The target is a ParB-like nuclease domain-containing protein from Actinomycetes.

Target sequence: MTKDSDKGHDGNPVLWHGEPEEHDYPAAGRYLSLLTDDARAAAIVESLRLAPVTHHVAKDILRASGLPLLTRDNPHVASDLAKIADGRPLSPVLLVRGDLDAGVAAQIADGYHRVCASYLTDENTDIPVKLVAPIGPGPSRSLEP

Starting minibinder, 68 residues: QLSPEDRELYRRGSRAYEEFRRRRGGSGDDERIELARETMIELFERYLDGDEAAREAYELLAEFFREN

Predicted complex (target, then binder):
Amino acid sequence: MTKDSDKGHDGNPVLWHGEPEEHDYPAAGRYLSLLTDDARAAAIVESLRLAPVTHHVAKDILRASGLPLLTRDNPHVASDLAKIADGRPLSPVLLVRGDLDAGVAAQIADGYHRVCASYLTDENTDIPVKLVAPIGPGPSRSLEP
Amino acid sequence: QLSPEDRELYRRGSRAYEEFRRRRGGSGDDERIELARETMIELFERYLDGDEAAREAYELLAEFFREN
């Protein structure tokens, strides 16, 4: 007997759209413009629009970002938890890869509250993401002459 | 008049875009592909107006096209 696909994702209680909402991309751009110049932010946004969807678990996304787990007291997290409880799908998350050698954390360019709500549901929630390489840091350099 | 170096930069980005478009063109993505092209053009124009960060952004988007 075939299960409904929206119920059959490997114990994943969170439902997801197949693609981010179009308005999520300029929101990511506004966030990234706080971290880098607007030219680089624009290039990252266009890369995110065209990047493939991949998957990462909620706990790994939070650890890589270094951001705290926001709880149910946060109204945006509470809103996302309500969507999860109602079986309403969430938008995939937009990520920029960090740089381990440079000590640069991954950036959650859009979807931080959705990551937190997913984590609170199950820390191993498999989250669809669009992930692009960091656009900006130069190649690693030795700090010695 | 573009310098030889600037003409080559433009040509490399344009080639990367066209090869990406040929691989990924089709229903569903064409609007996003065109938006990315418009962004590349704007970045190159900003570079010609003196914004060196736009040059780096142009090259990085071209690299995305080559890799995807």
């Amino acid at each position: 007997m075939t299960k409904d696909s929206d119920k059959g994702h490997d114990g994943n209680p969170v439902l997801w759209h197949g693609e981010p909402e179009e308005h999520d991309y300029p929101a990511a751009g506004r966030y990234l413009s706080l971290l880098t110049d607007d030219a680089r932010a624009a290039a990252i946004v266009e890369s995110l629009r065209l990047a493939p969807v991949t998957h990462h678990v909620a706990k790994d996304i939070l650890r890589a970002s270094g951001l705290p787990l926001l709880t149910r007291d946060n109204p945006h997290v509470a809103s996302d938890l309500a969507k999860i409880a109602d079986g309403r799908p969430l938008s995939p998350v937009l990520l920029v890869r960090g740089d381990l050698d440079a000590g640069v954390a991954a950036q959650i360019a859009d979807g931080y509250h959705r990551v937190c709500a997913s984590y609170l549901t199950d820390e191993n929630t498999d989250i669809p993401v669009k992930l692009v390489a960091p656009i900006g840091p130069g190649p690693s350099r030795s700090l010695e002459p | 008049q573009l310098s030889p170096e600037d003409r080559e930069l433009y040509r490399r980005g344009s080639r990367a875009y066209e090869e990406f478009r040929r691989r990924r063109g089709g229903s569903g993505d064409d609007e996003r592909i065109e938006l990315a092209r418009e962004t590349m053009i704007e970045l190159f124009e900003r570079y010609l107006d003196g914004d060196e960060a736009a040059r780096e952004a142009y090259e990085l988007l071209a690299e995305f096209f080559r890799e995807n």

Every structure and binding outcome here comes from prediction, and none has been measured.

Does the L60→D variant bind the target more tightly than the starting design? No, predicted binding is essentially unchanged. L60, on the binder's third helix, rests against target I135. Aspartate keeps that contact and adds a hydrogen bond to the backbone of target G136, while binder L61 loses touch with target E46. Gain and loss may cancel, and the starting design remains the running best.

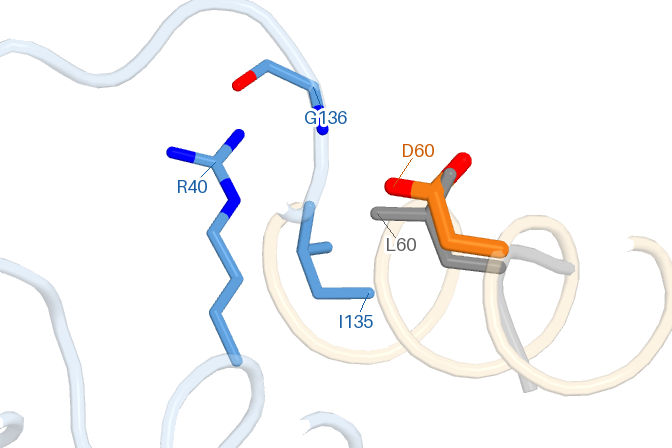
L60→D near target R40, I135 and G136, with the old side chain gray, the new one orange and target residues blue. These views use one predicted model apiece and draw its polar contacts as dashes; some don't hold up in repeat predictions, and the text doesn't count them.

Is there any binding benefit from F64→V? None: it's a large predicted liability. On the third helix, the phenylalanine ring spans target S47, L50 and A51, whereas valine reaches only S47. Binder R32 also loses contacts, and binder R46 loses its salt bridge to target D38. New hydrogen bonds to target E46 don't compensate, suggesting that this patch needs a broad hydrophobic side chain.

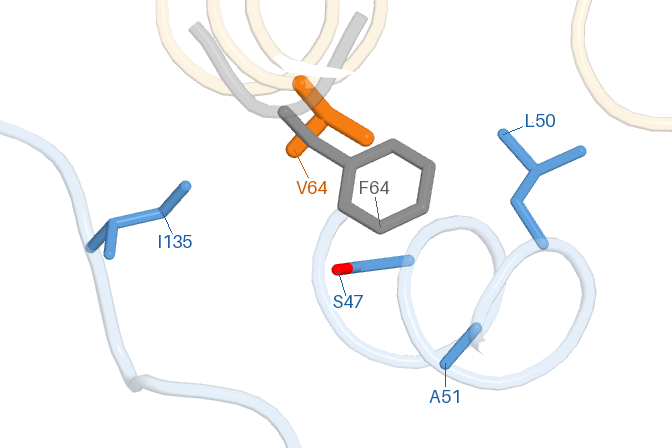
F64→V beside target S47, L50, A51 and I135.

Does L35→Y/A54→F damage binding? It does; predicted binding suffers badly. Both original residues only graze the target. Tyrosine on the second helix now packs against target E46, and phenylalanine on the third against target A39. However, binder R46 and L61 lose their contacts with target D38 and E46, respectively. The added bulk may disturb the surrounding fit, though neither edit can be blamed alone.

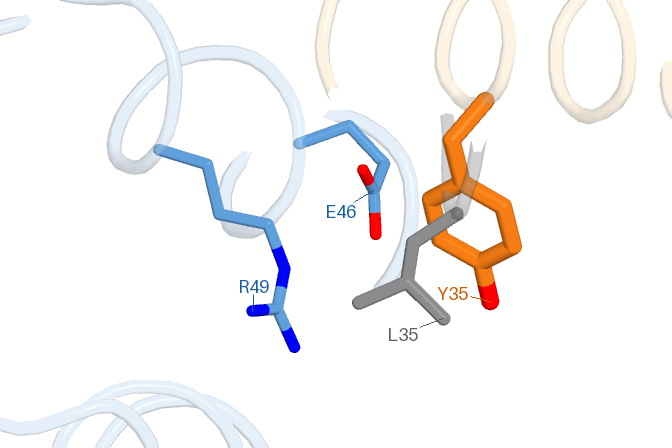
L35→Y beside target E46 and R49.

Does A36→R weaken binding? Yes, sharply, according to the prediction. This second-helix alanine sits just within reach of target E46 and L50. The variant has no reliable modelled placement, so its contacts are unknown. Arginine might seem a natural partner for that glutamate, but there may be room here only for something small.

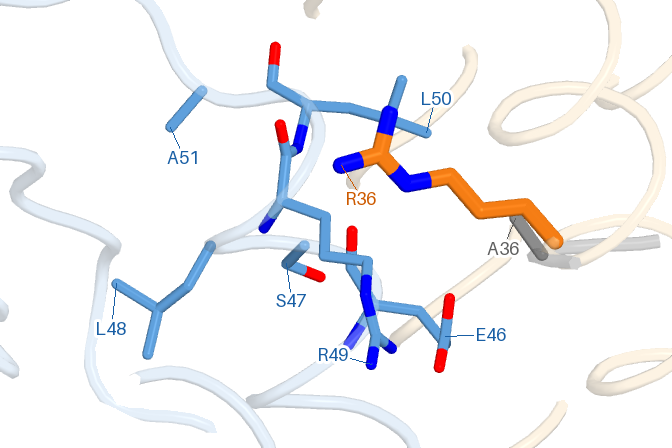
A36→R laid onto the earlier design's pose, near target E46, R49 and L50.

Would swapping the running best for the E56→K variant improve binding? No, it's a major predicted setback. E56 on the binder's third helix forms a salt bridge with target R40. Lysine would replace that attraction with a meeting of positive charges. Repulsion is a plausible explanation, although the variant's pose is too uncertain to confirm it.

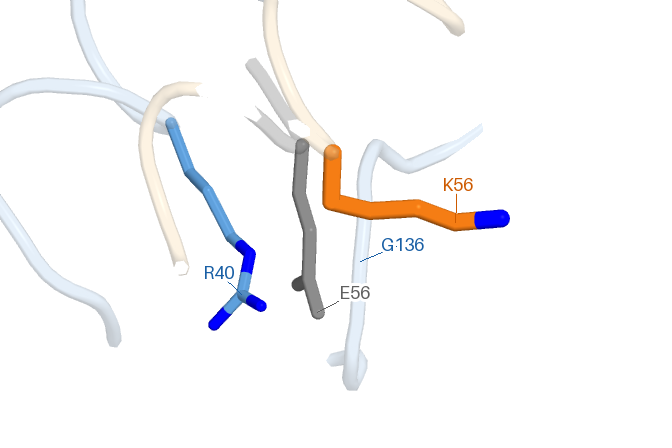
E56→K with target R40 and G136.

Does the A57→G/E63→N variant bind more tightly than the running best? Yes, it is predicted to. Both edits lie on the third helix. Glycine gives up alanine's packing against target A39 and only brushes the surface, while asparagine settles against target G136 and P137, where glutamate had no lasting contact.

Elsewhere, binder D29, A53 and E56 gain packing against target L50, D37 and R40, respectively, though binder L61 loses target E46. Removing a methyl group and a charge may let the binder seat better, but the credit can't be divided. Both edits are carried forward in the new running best.

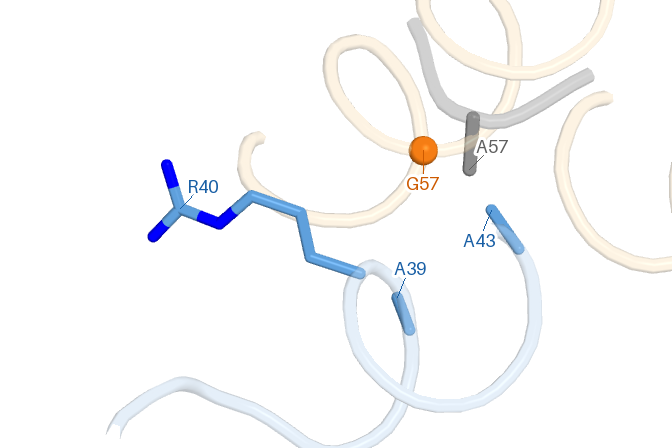
A57→G facing target A39, R40 and A43.

Is there any benefit from L60→D/R66→S? None; the pair is a predicted liability. In the running best, binder L60 nestles against target A43, I44 and P134. Aspartate trades these for a salt bridge to target R40, plus packing and a backbone hydrogen bond at target I135. Binder position 66, further along the third helix, makes no steady contact either way.

L60→D was neutral in the starting design, so perhaps leucine matters more now that it occupies a nonpolar patch. An effect of the serine can't be excluded.

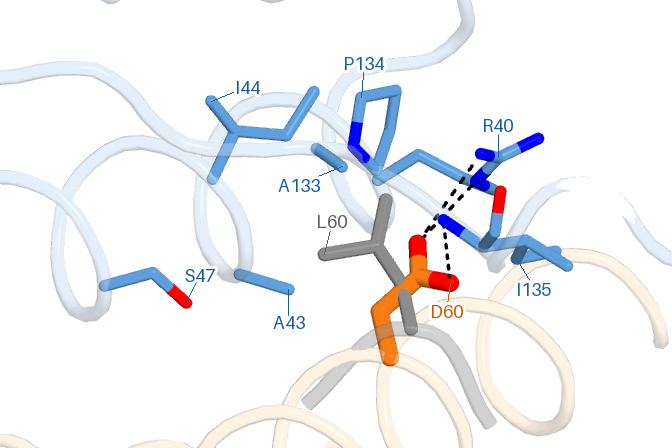
L60→D among target R40, A43, I44, P134 and I135.

Does R32→H harm binding? It does, and the predicted loss is large. From the second helix, binder R32 forms salt bridges with target E19 and E22, hydrogen bonds to the backbone of target R49, and lies against target R49 and L50. Histidine manages only a hydrogen bond to E22 and packing on R49, and the binder shifts. Shorter and mostly uncharged, it seems a poor substitute at this acidic patch.

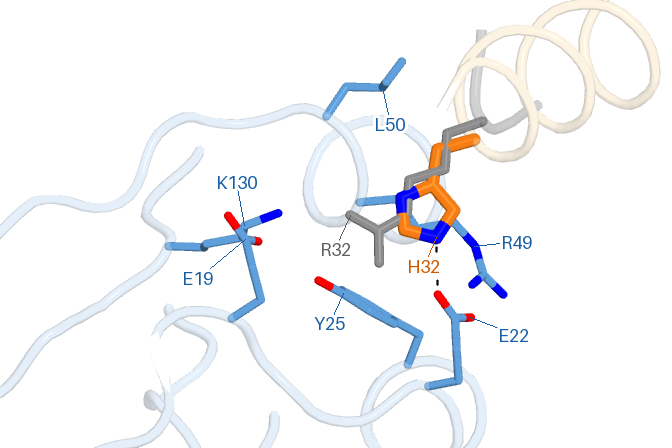
R32→H with target E19, E22, R49, L50 and K130.

Does L35→R weaken binding? No, it strengthens it in the prediction. Leucine on the second helix only skims target E46. Arginine forms salt bridges with target E22 and E46 and packs along target E46 and R49. Reaching those glutamates apparently outweighs the nearby positive charge of R49. The tyrosine tried here earlier offered no such charge pairing, though it came with another edit. L35→R joins the running best.

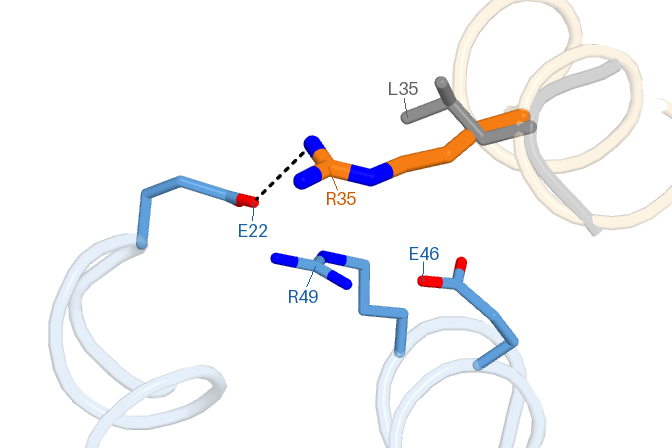
L35→R beside target E22, E46 and R49.

Would the L43→K variant be an improvement on the running best? No, it's a severe predicted setback. Binder L43, on the second helix, sits against target A39, and lysine finds no stable partner. The pose moves, costing binder R35 its bridge to target E22 and loosening packing at binder A53 and L60. A modest hydrophobic contact seems to help position the whole binder.

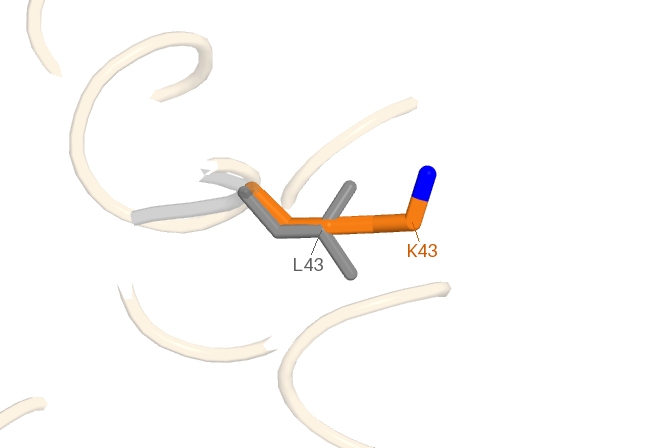
L43→K, with the old binder laid onto the new pose and no target residue close enough to draw.

Does the G25→A/R32→D variant bind more tightly? No; computed binding is far weaker. Binder G25 lies in a loop and doesn't engage the target, whereas R32 pairs with target E19 and E22. The variant can't be placed with confidence. Pointing an aspartate at those glutamates is the likely problem, though losing a flexible loop glycine could contribute.

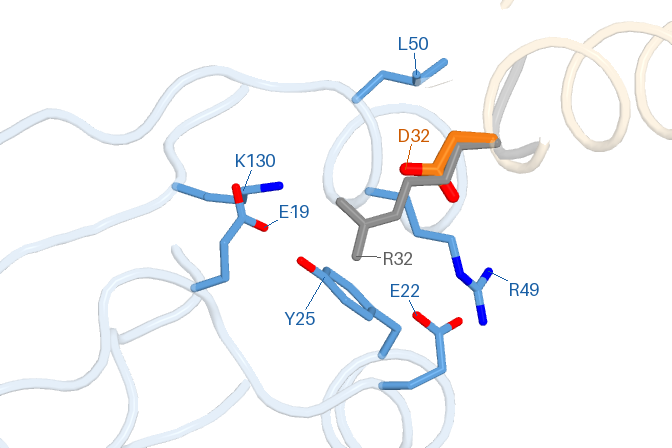
R32→D laid onto the earlier design's pose, near target E19, E22 and R49.

Does L43→F/L61→E bring any binding benefit? None. It's a heavy predicted liability. Binder L43 contacts target A39, and L61, on the third helix, lies against target E46 in the running best. No dependable pose emerges for the variant. Phenylalanine may be too bulky for its spot, and glutamate may be repelled by E46, but these possibilities can't be separated.

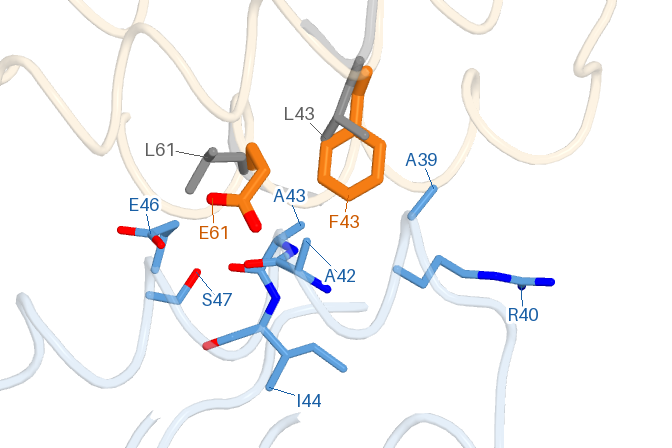
L43→F/L61→E laid onto the earlier design's pose, near target A39, A43 and E46.

Does F20→W/G57→P damage binding? It does; modelled binding falls steeply. On the first helix, tryptophan touches target L50 just as phenylalanine did, and on the third, proline packs against target A39 and R40 more than glycine did. Yet binder R24 and R32 lose their hold on target L50, and binder A53 leaves target D37. The larger ring could crowd its neighbors, or proline could distort its helix.

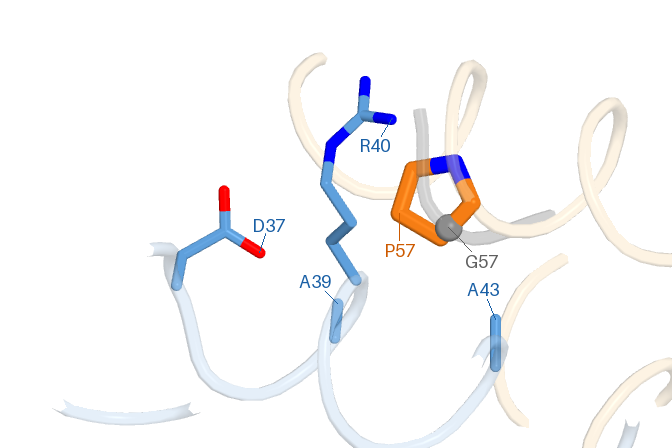
G57→P facing target D37, A39, R40 and A43.

Does R55→K weaken binding? No, predicted binding looks unaffected. Neither side chain at this third-helix position holds a target contact, and the positive charge is preserved. Binder R35 does lose its salt bridge to target E22, which suggests that this particular bridge is dispensable. The running best keeps R55.

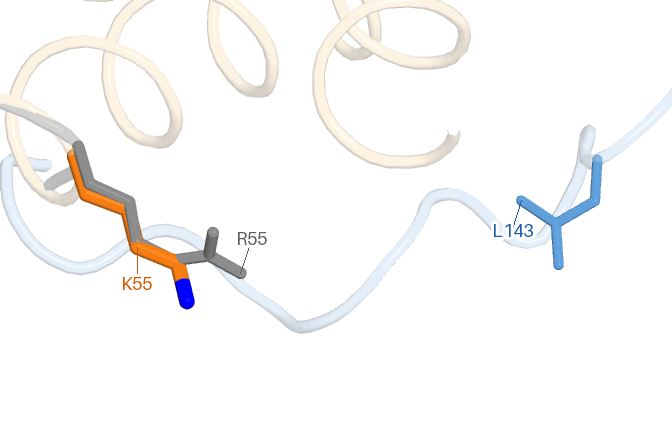
R55→K with target L143.

Would switching to the R66→W variant improve binding? No, it's predicted to be a lateral change. Near the end of the binder's third helix, neither arginine nor tryptophan engages the target consistently. A big aromatic ring presumably adds little without a surface to lie on, and the edit isn't kept.

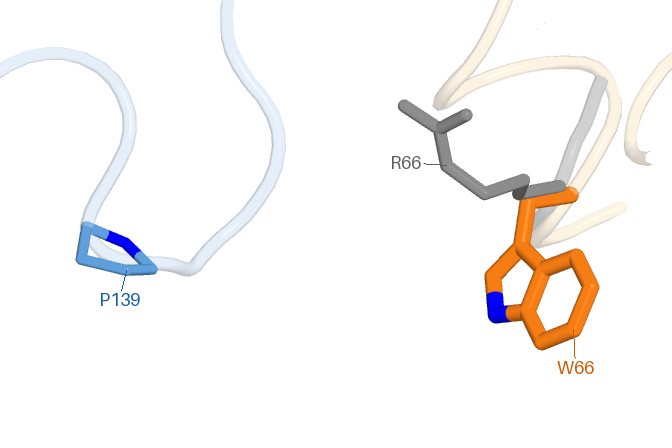
R66→W with target P139.

Does the R24→E/E59→F variant bind more tightly than the running best? No; predicted binding is weaker. R24 on the binder's first helix donates a hydrogen bond to the backbone of target L50, which glutamate can't replace. On the third helix, position 59 goes from grazing target P139 to packing against target I135. The new packing may be worth less than the lost bond, though neither edit is tested alone.

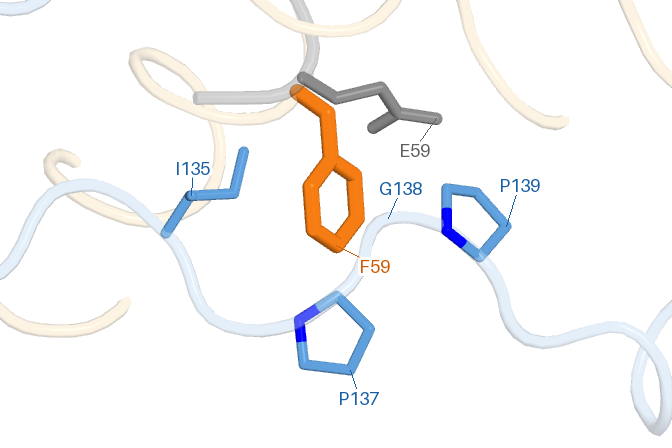
E59→F beside target I135, P137, G138 and P139.

Is anything gained from R24→P/R32→L? No, it's a serious predicted liability. Proline drops the hydrogen bond to target L50 and may disrupt the first helix. Leucine can't pair with target E19 or E22 and hardly reaches target R49 and L50. Binder F20 also loses target L50, and binder R35 loses target E22, suggesting that these neighboring contacts support one another.

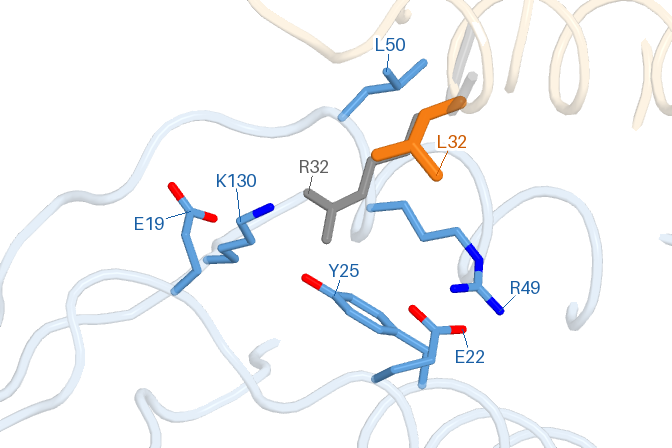
R32→L with target E19, E22, R49 and L50.

Does R32→L/F64→P hurt binding? It does; binding is expected to suffer greatly. The edits remove the arginine serving target E19 and E22 and the ring covering target S47, L50 and A51, while putting a proline into the third helix. The variant's placement is unreliable, but either loss could be enough, judging by the earlier single edits at these positions.

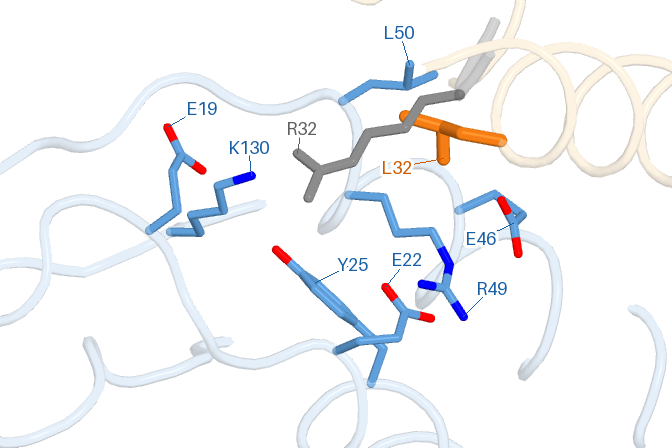
R32→L with target E19, E22, E46, R49 and L50.

Does I33→P/A54→R weaken binding? Yes, by a wide predicted margin. Binder I33, on the second helix, only brushes target L50, and binder A54 does the same at target A39. With no trustworthy pose for the variant, the contacts don't explain the result. Proline might deform the helix beside binder R32, or arginine might not fit where alanine did.

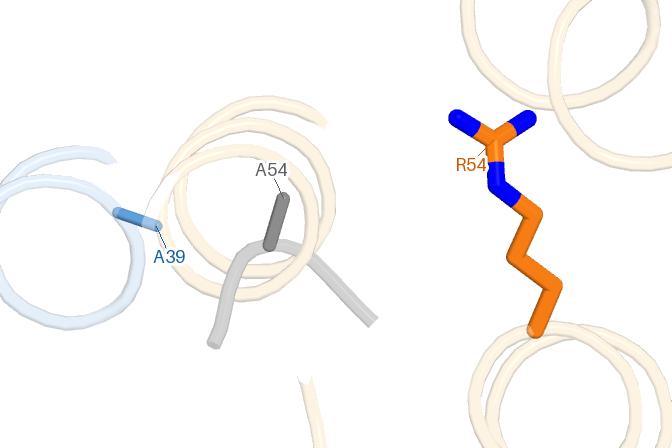
A54→R laid onto the earlier design's pose, beside target A39.

The best design overall carries L35→R/A57→G/E63→N. It is predicted to bind far better than the starting design, and its interface is modelled with confidence.

Final sequence: QLSPEDRELYRRGSRAYEEFRRRRGGSGDDERIERARETMIELFERYLDGDEAAREGYELLANFFREN

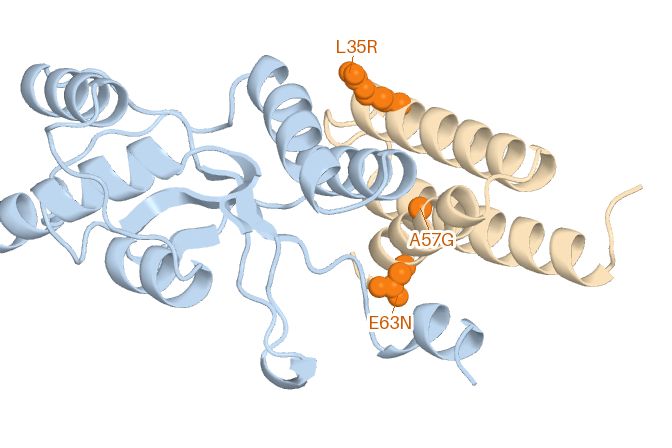
The whole final complex, with the target pale blue, the binder pale orange and side chains that differ from the start as orange spheres.

So what does this target want from a binder? The predictions favor long, positive side chains on the second helix, with binder R32 reaching target E19 and E22, and binder R35 reaching target E22 and E46. Every variant that replaces R32 fares far worse. Around target L50, they favor a broad ring at binder position 64, supported by binder F20 and a hydrogen bond donor such as R24.

Along the target's helix, the favored design has leucines at binder positions 43, 60 and 61, and a glutamate at 56 facing target R40. It keeps binder positions 36 and 54 small, and it benefits from glycine at 57 and asparagine at 63 as a pair. Binder positions 55 and 66 tolerate the substitutions tried but gain nothing from them.

The predictions argue against lysine at binder position 43 or 56, arginine at 36, and shrinking the ring at 64. Helical prolines also look risky, though each came with another edit. Above all, they favor adding contacts while preserving those already there, since new packing repeatedly fails to pay when established contacts are lost along the way.